Biochemist: The target is a pyrroline-5-carboxylate reductase family protein from an unclassified Streptomyces, possibly just one domain: MGVIALFGAGEMGEALLAGLVRSGHEPAGILVVEPRAEHAQRLREEYGITTAPARKAAEPAETVLIVVRPQDVPGLLAAIAPHLRPDCLLVSGRPASRRD

The starting binder is a nanobody, numbered sequentially: QVQLQESGGGLVQAGDSLRLSCTTSGSTFSINTMGWFRQAPGEEREFGASITSDGSTYYADSVKGRFTISRDNAKNTVYLQMNSLKAEDTAVYYCAAARFRVIGIEELYPYWGQGTQVTVSS

Co-folded model of the target and the binder:
């Protein structure tokens, strides 16, 4: 079970985070990217996860979960792509169950 | 730069099969994931199927069991075999590619073809 980087901690992102923790993922292996400082602090306190800047979350990640708004995805990918591990898996939301 | 060209679209009847092809050219060495998306008139573009360089495949529920994605790395070509076609499969089909292993929405794919029309008449 490698490092998971979660980009986007809005309503859907936080639900995914809660599910990961409840399923037994180590909180120390979950890096959350949340630029709003007070929100980031609440997530750390509530879930025991680490928050990090985008690059620092991306570098160690074996899996990147992308739950930002669709319009923000291209900019995010441009910023983190040079730092991703070559075997990293990029996942947006829940594949195969998505509705537009 | 990577260029993608779809082919194989056309007009068919419900129940028919059709095979789409997508050939990549340019700097293809770094491509990991190839995928097919489709856009029906008046709808947003939706994921259909994808295949990673290790041969793993992923399908949207609406096409699972009817569509098969495959690739021929020697020809830099990905195929979409579409069986048991239905009127609701009518769409422009787009080939897409990404450098990373990706699952999900179109924003994860930086490279796109121009699209090929598939029309399924009832």
């Amino acid at each position: 079970m490698g490092v998971i980087a979660l980009f986007g901690a809005g309503e859907m992102g936080e639900a995914l985070l809660a599910g990961l923790v409840r399923s037994g993922h180590e909180p120390a292996g979950i890096l959350v990217v949340e630029p709003r400082a007070e929100h980031a602090q609440r997530l750390r306190e509530e879930y025991g996860i680490t928050t990090a800047p985008a690059r620092k979350a991306a570098e160690p990640a074996e899996t990147v979960l992308i739950v930002v708004r669709p319009q923000d995805v291209p900019g995010l990918l441009a910023a983190i792509a040079p730092h991703l591990r070559p075997d990293c898996l990029l996942v947006s939301g829940r594949p195969a169950s998505r509705r537009d | 730069q990577v260029q993608l060209q779809e082919s194989g679209g056309g007009l068919v009847q419900a129940g028919d099969s059709l095979r789409l092809s997508c050939t990549t050219s340019g700097s293809t060495f770094s491509i990991n994931t190839m995928g097919w998306f489709r856009q029906a008139p008046g709808e947003e573009r939706e994921f259909g199927a994808s295949i990673t360089s290790d041969g793993s495949t992923y399908y949207a529920d609406s096409v699972k069991g009817r569509f098969t994605i495959s690739r021929d790395n020697a020809k830099n070509t990905v195929y979409l075999q579409m069986n048991s076609l239905k009127a609701e499969d009518t769409a422009v089909y787009y080939c897409a590619a990404a450098r990373f292993r990706v699952i999900g929405i179109e924003e994860l794919y930086p490279y796109w073809g121009q699209g090929t029309q598939v029309t399924v008449s009832s």

How does it sit?

Structural biologist: All structures and binding effects here are computed, not measured, and may be mistaken. The nanobody binds through CDR3. Its Arg101 and Ile103 form backbone hydrogen bonds along the target strand running from Leu89 to Ser92, while its Phe100 and Leu108 cover a hydrophobic patch that includes target Leu77, Ala81, Leu84 and Leu90.

Biochemist: Binder Gly104 only grazes target Ser92. What does G104R do?

Structural biologist: It is strongly disfavored by the calculation, and no reliable binding mode emerges. The loop may need glycine's flexibility, or lack room for arginine.

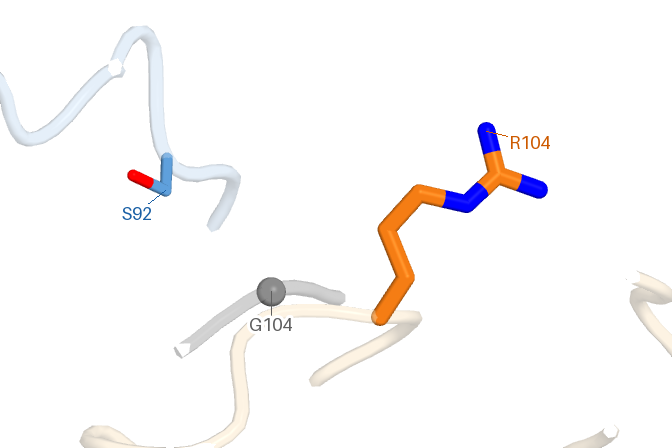
G104R near target Ser92, with the old residue gray, the new one orange and the target blue. Each close-up shows one of several predicted models, with close polar atoms joined by dashes; the text counts only contacts that most of the models share.

Biochemist: Binder Ile105 rests against target Ser92. How about I105V?

Structural biologist: That is expected to hurt. The nanobody has no convincing placement, so contacts offer no explanation. The starting design remains the baseline.

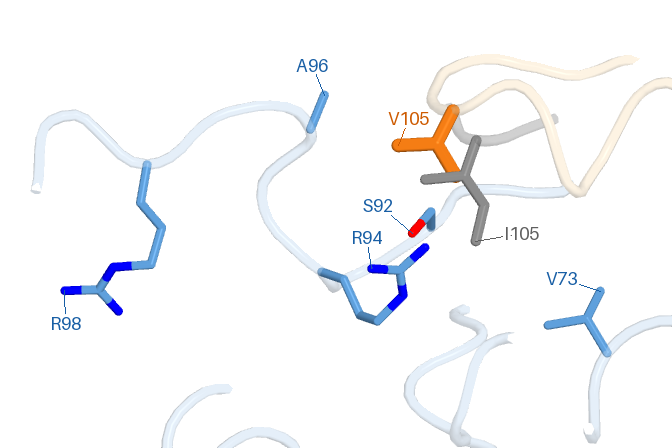
I105V with target Ser92, Arg94 and Ala96.

Biochemist: And I105Q, at that same contact with target Ser92?

Structural biologist: This variant is predicted to bind more tightly and becomes the baseline. Gln105 lies against target Ala96, and binder Leu108 gains target Ile66, though binder Glu107 leaves target Pro70. A polar amide may suit these fairly polar surroundings better than a hydrocarbon.

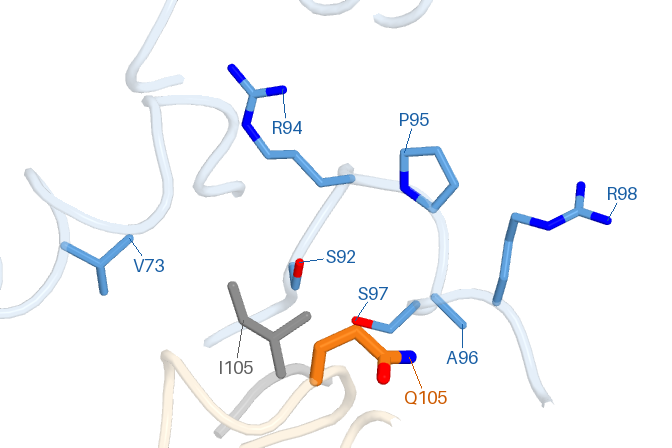
I105Q with target Ser92, Arg94 and Ala96.

Biochemist: Binder Glu107 now touches target Val73. What happens with E107K?

Structural biologist: The modelled interaction gets much weaker, with no dependable pose. Reversing the charge near target Arg94 could be repulsive, but that is an inference.

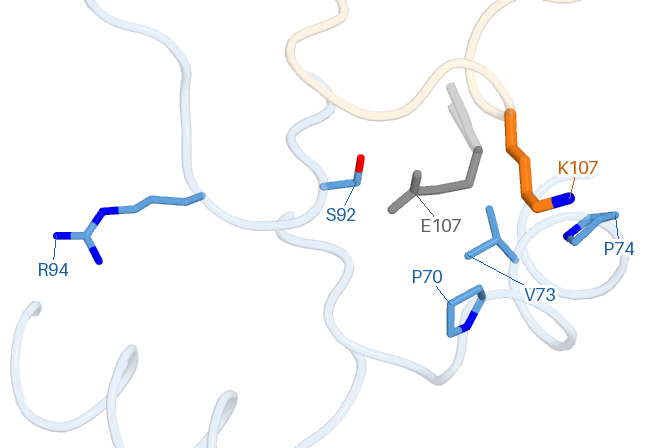
E107K with target Pro70, Val73 and Arg94.

Biochemist: Binder Phe100 sits on target Ala81, Leu84 and Leu90. What about F100Y?

Structural biologist: The calculation favors it, so Tyr100 joins Gln105 in the baseline. The ring keeps both leucines but leaves Ala81 as the pose shifts. Binder Arg101 gains packing on target Asp87 and a backbone hydrogen bond with Cys88, and binder Gln105 hydrogen-bonds to the target's Ser92 backbone. Binder Val102 and Ile103 lose contacts with the strand. The hydroxyl has no evident partner, so the benefit may come from reseating the loop.

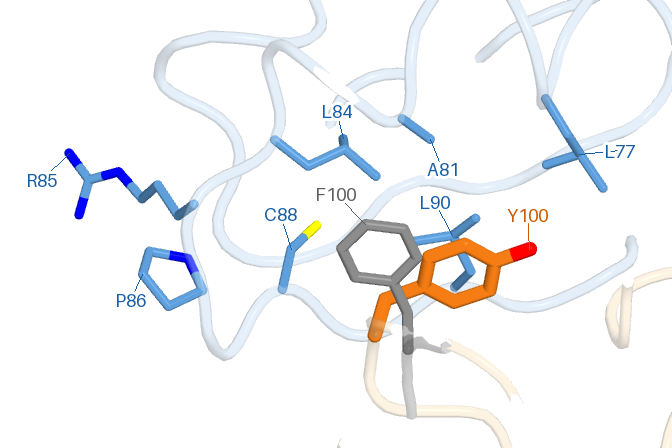
F100Y with target Ala81, Leu84 and Leu90.

Biochemist: Besides that backbone bond, binder Gln105 now contacts target Val91 and Ser92. What does the reversion Q105I do?

Structural biologist: It is predicted to be very harmful, and the complex cannot be placed with confidence. Isoleucine's side chain cannot hydrogen-bond, which probably matters beside target Ser92.

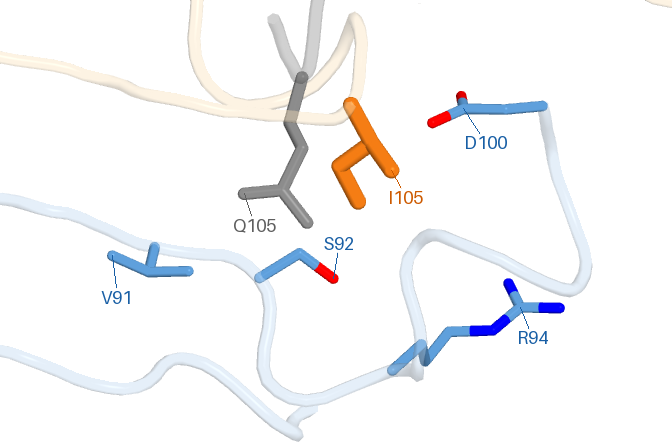
Q105I with target Val91, Ser92 and Arg94.

Biochemist: Binder Tyr100 covers target Leu84 and Leu90. How does Y100N fare?

Structural biologist: Predicted binding is far weaker. Asn100 keeps only Leu90, and the pose moves. Binder Val102 and Ile103 return to the strand, but Gln105 loses its bond to target Ser92, and binder Leu108 leaves target Leu77. A small polar side chain seems poor cover for this hydrophobic patch.

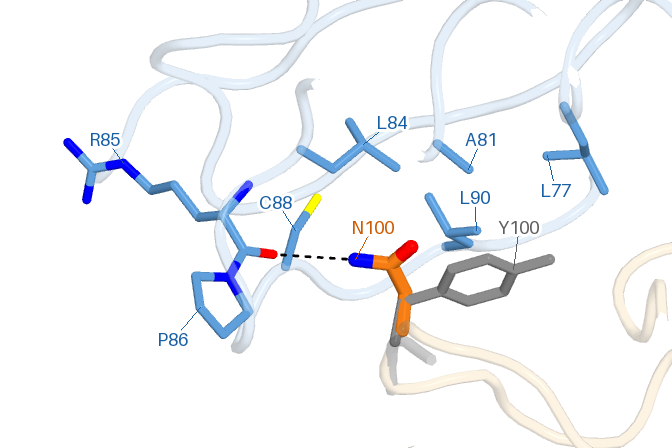
Y100N with target Leu77, Leu84 and Leu90.

Biochemist: What about Q105F, where the binder's glutamine touches target Val91 and bonds to Ser92?

Structural biologist: It is expected to hurt badly, and no credible pose is found. The ring presumably cannot make up for the amide's hydrogen bond.

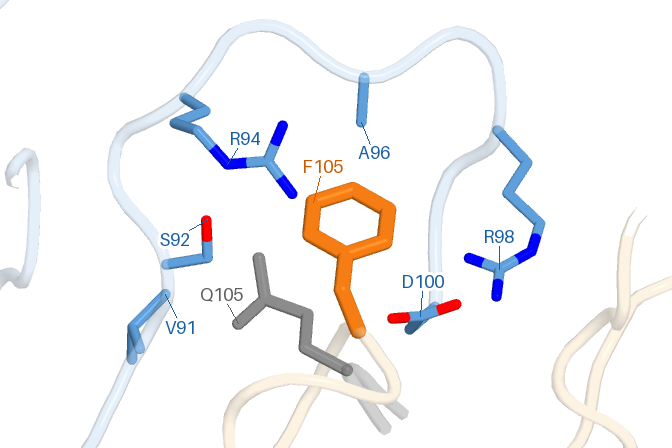
Q105F with target Val91, Ser92 and Arg94.

Biochemist: Binder Leu108 nestles against target Leu77, Leu90, Val91 and Ser92. What comes of L108I?

Structural biologist: The modelled interaction gets weaker. Ile108 keeps only Leu90 and Ser92. In the shifted pose, binder Tyr100 trades target Leu90 for Ala81, and binder Arg101 swaps its bond to target Cys88 for one to the Asp87 backbone. Branching nearer the backbone probably fits this site less well, despite the equal size.

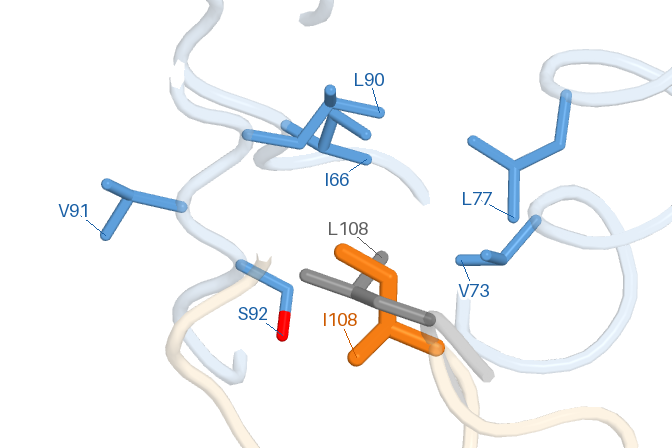
L108I with target Leu77, Leu90, Val91 and Ser92.

Biochemist: And Y100R, replacing the binder's ring on target Leu84 and Leu90?

Structural biologist: The calculation disfavors it heavily. Arg100 keeps both leucines and hydrogen-bonds to the backbone of target Ala81 and Arg85. However, the pose changes: binder Val102 and Ile103 regain the strand, while the bonds to target Cys88 and Ser92 from binder Arg101 and Gln105 disappear. A flexible, charged chain apparently cannot seat the loop as an aromatic ring does.

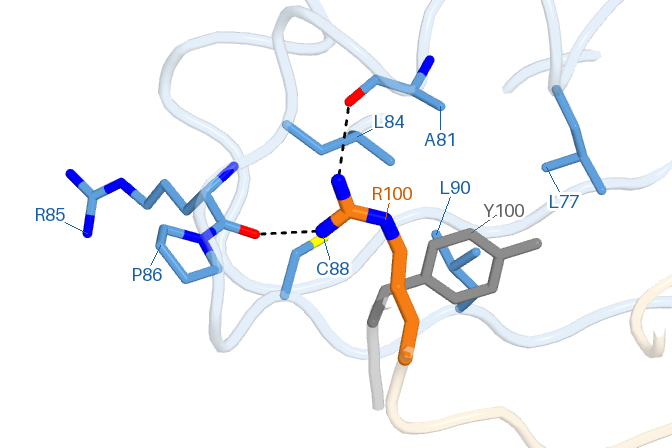
Y100R with target Ala81, Leu84, Arg85 and Leu90.

Biochemist: Binder Arg101 lies against target Asp87 and Leu89, pairing its backbone with Cys88 and Leu90. What does R101L do?

Structural biologist: It is predicted to be harmful. Leu101 preserves those contacts and adds packing on Cys88, while binder Tyr100 gains target Leu77 and Ala81. The contacts do not explain the decline, though losing a positive charge beside target Asp87 might.

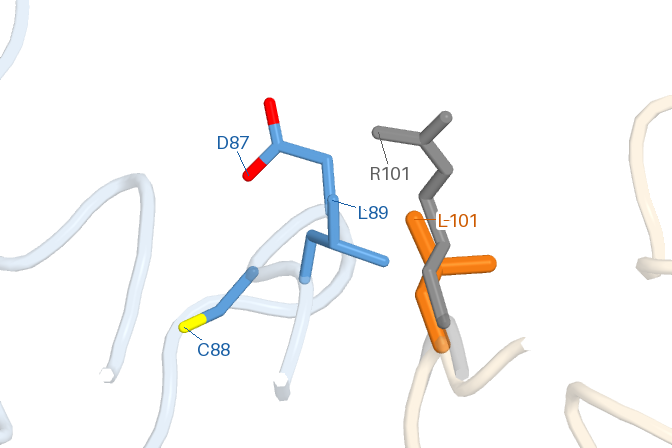
R101L with target Asp87, Cys88 and Leu89.

Biochemist: How about L108F, in the binder leucine's site among target Leu77, Leu90, Val91 and Ser92?

Structural biologist: That variant is predicted to bind much more weakly. Phe108 keeps all those partners and also reaches target Ile66 and Val73, but binder Glu107 loses a hydrogen bond that it makes to target Ser92 in the baseline. The ring may crowd the site, so touching more residues need not mean fitting better.

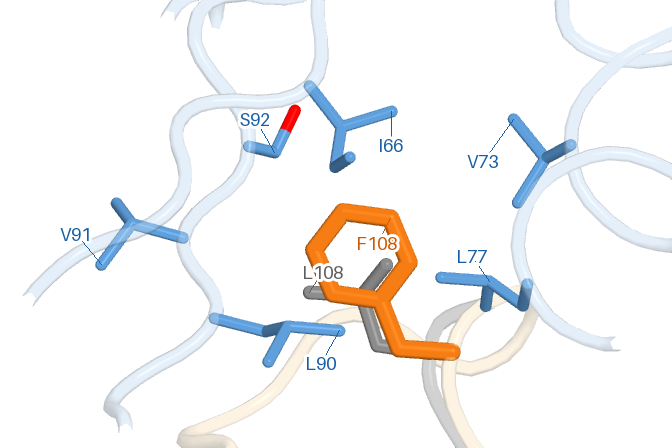
L108F with target Ile66, Val73, Leu77 and Leu90.

Biochemist: Binder Ile103 has no persistent target contact in this baseline. What about I103M?

Structural biologist: It is expected to help, and Met103 is carried forward with Tyr100 and Gln105. Methionine makes no lasting contact either, so the interface gives no direct reason. An unbranched side chain might let the loop settle more easily.

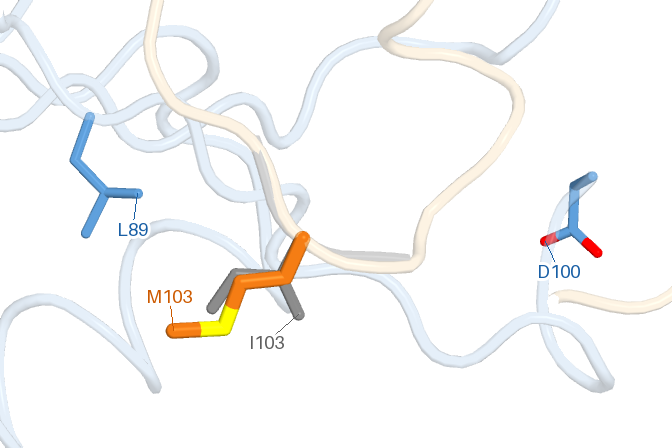
I103M with target Leu89 and Asp100.

Biochemist: Binder Gln105 still touches target Ser92 and bonds to its backbone. What happens with Q105P?

Structural biologist: The substitution is disfavored by the calculation. Pro105 touches Ser92 but cannot donate a hydrogen bond. Binder Glu107 also loses its bond to that serine, and binder Arg101 its bond to target Cys88. New contacts from binder Val102 and Met103 to target Leu90 apparently do not compensate.

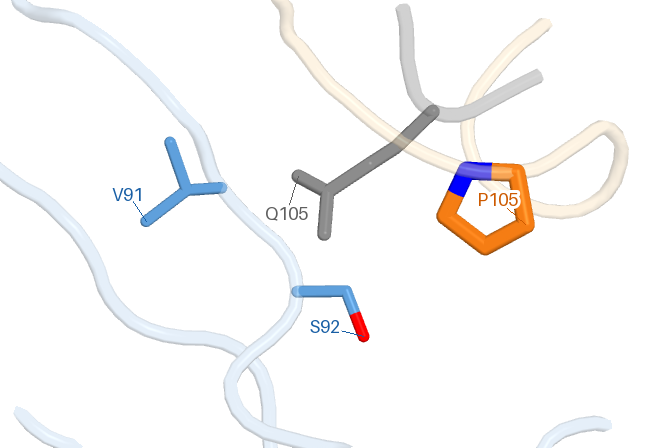
Q105P with target Val91 and Ser92.

Biochemist: What does Y100V do to the binder's contact with target Leu84 and Leu90?

Structural biologist: It is predicted to do severe harm, leaving no trustworthy pose. Valine is hydrophobic, but probably too short to cover the patch as a ring does.

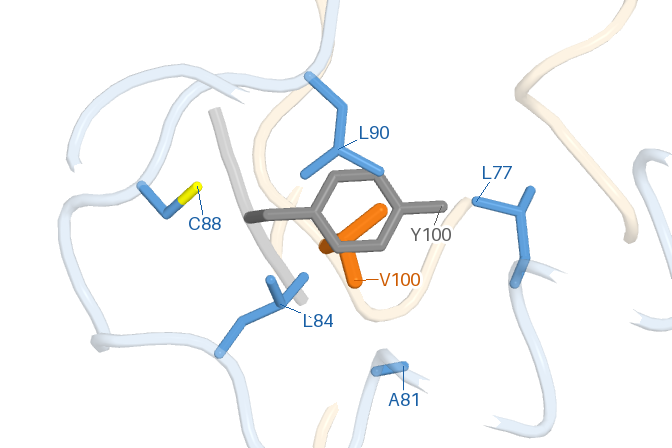
Y100V with target Ala81, Leu84 and Leu90.

Biochemist: And Q105L, where the binder's glutamine bonds to the backbone of target Ser92?

Structural biologist: The modelled interaction weakens sharply. Leu105 touches target Ser92, Arg94 and Ala96, but without the hydrogen bond. The pose slides, with binder Met103 engaging the strand, Tyr100 leaving target Leu84, and binder Leu108 leaving target Leu90. Leucine is close to glutamine in size, which suggests that polarity is what matters here.

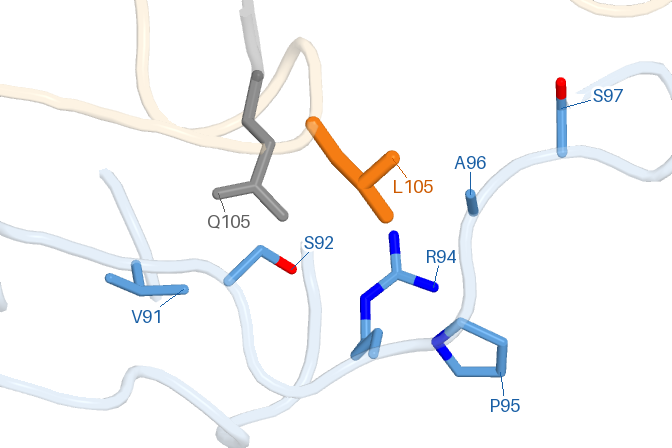
Q105L with target Ser92, Arg94 and Ala96.

Biochemist: Which design comes out best overall?

Structural biologist: The one combining F100Y, I103M and I105Q: QVQLQESGGGLVQAGDSLRLSCTTSGSTFSINTMGWFRQAPGEEREFGASITSDGSTYYADSVKGRFTISRDNAKNTVYLQMNSLKAEDTAVYYCAAARYRVMGQEELYPYWGQGTQVTVSS

It is predicted to bind far more tightly than the starting design, although confidence in its modelled interface is only moderate.

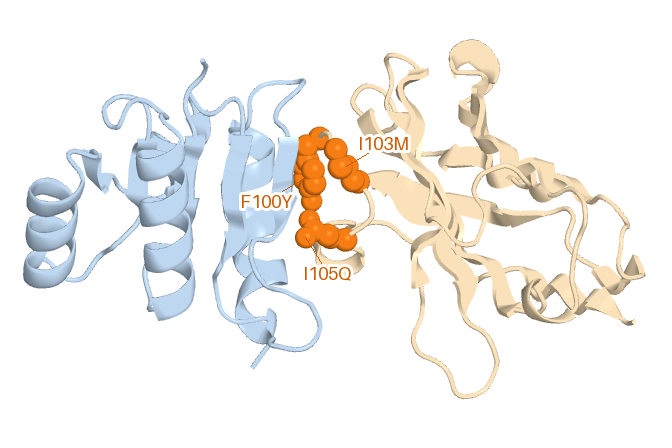
The whole final complex, with the target pale blue, the binder pale orange and the changed side chains as orange spheres.

Biochemist: So what does this target want from a binder?

Structural biologist: The predictions favor a CDR3 that pairs with the target's strand and covers the adjacent hydrophobic patch. Binder position 100 prefers an aromatic ring, tyrosine over phenylalanine, on target Leu84 and Leu90. Binder position 108 prefers leucine against target Leu77, Leu90 and Val91. Binder Arg101 supplies backbone pairing with target Cys88 and Leu90, and a positive charge near Asp87. Target Ser92 is best met by polar partners, the binder's Gln105 and Glu107. Methionine is preferred to isoleucine at binder position 103, for unclear reasons.

On the binder, the predictions argue against asparagine, arginine or valine at 100, leucine at 101, arginine in place of Gly104, nonpolar residues at 105, lysine at 107, and isoleucine or phenylalanine at 108.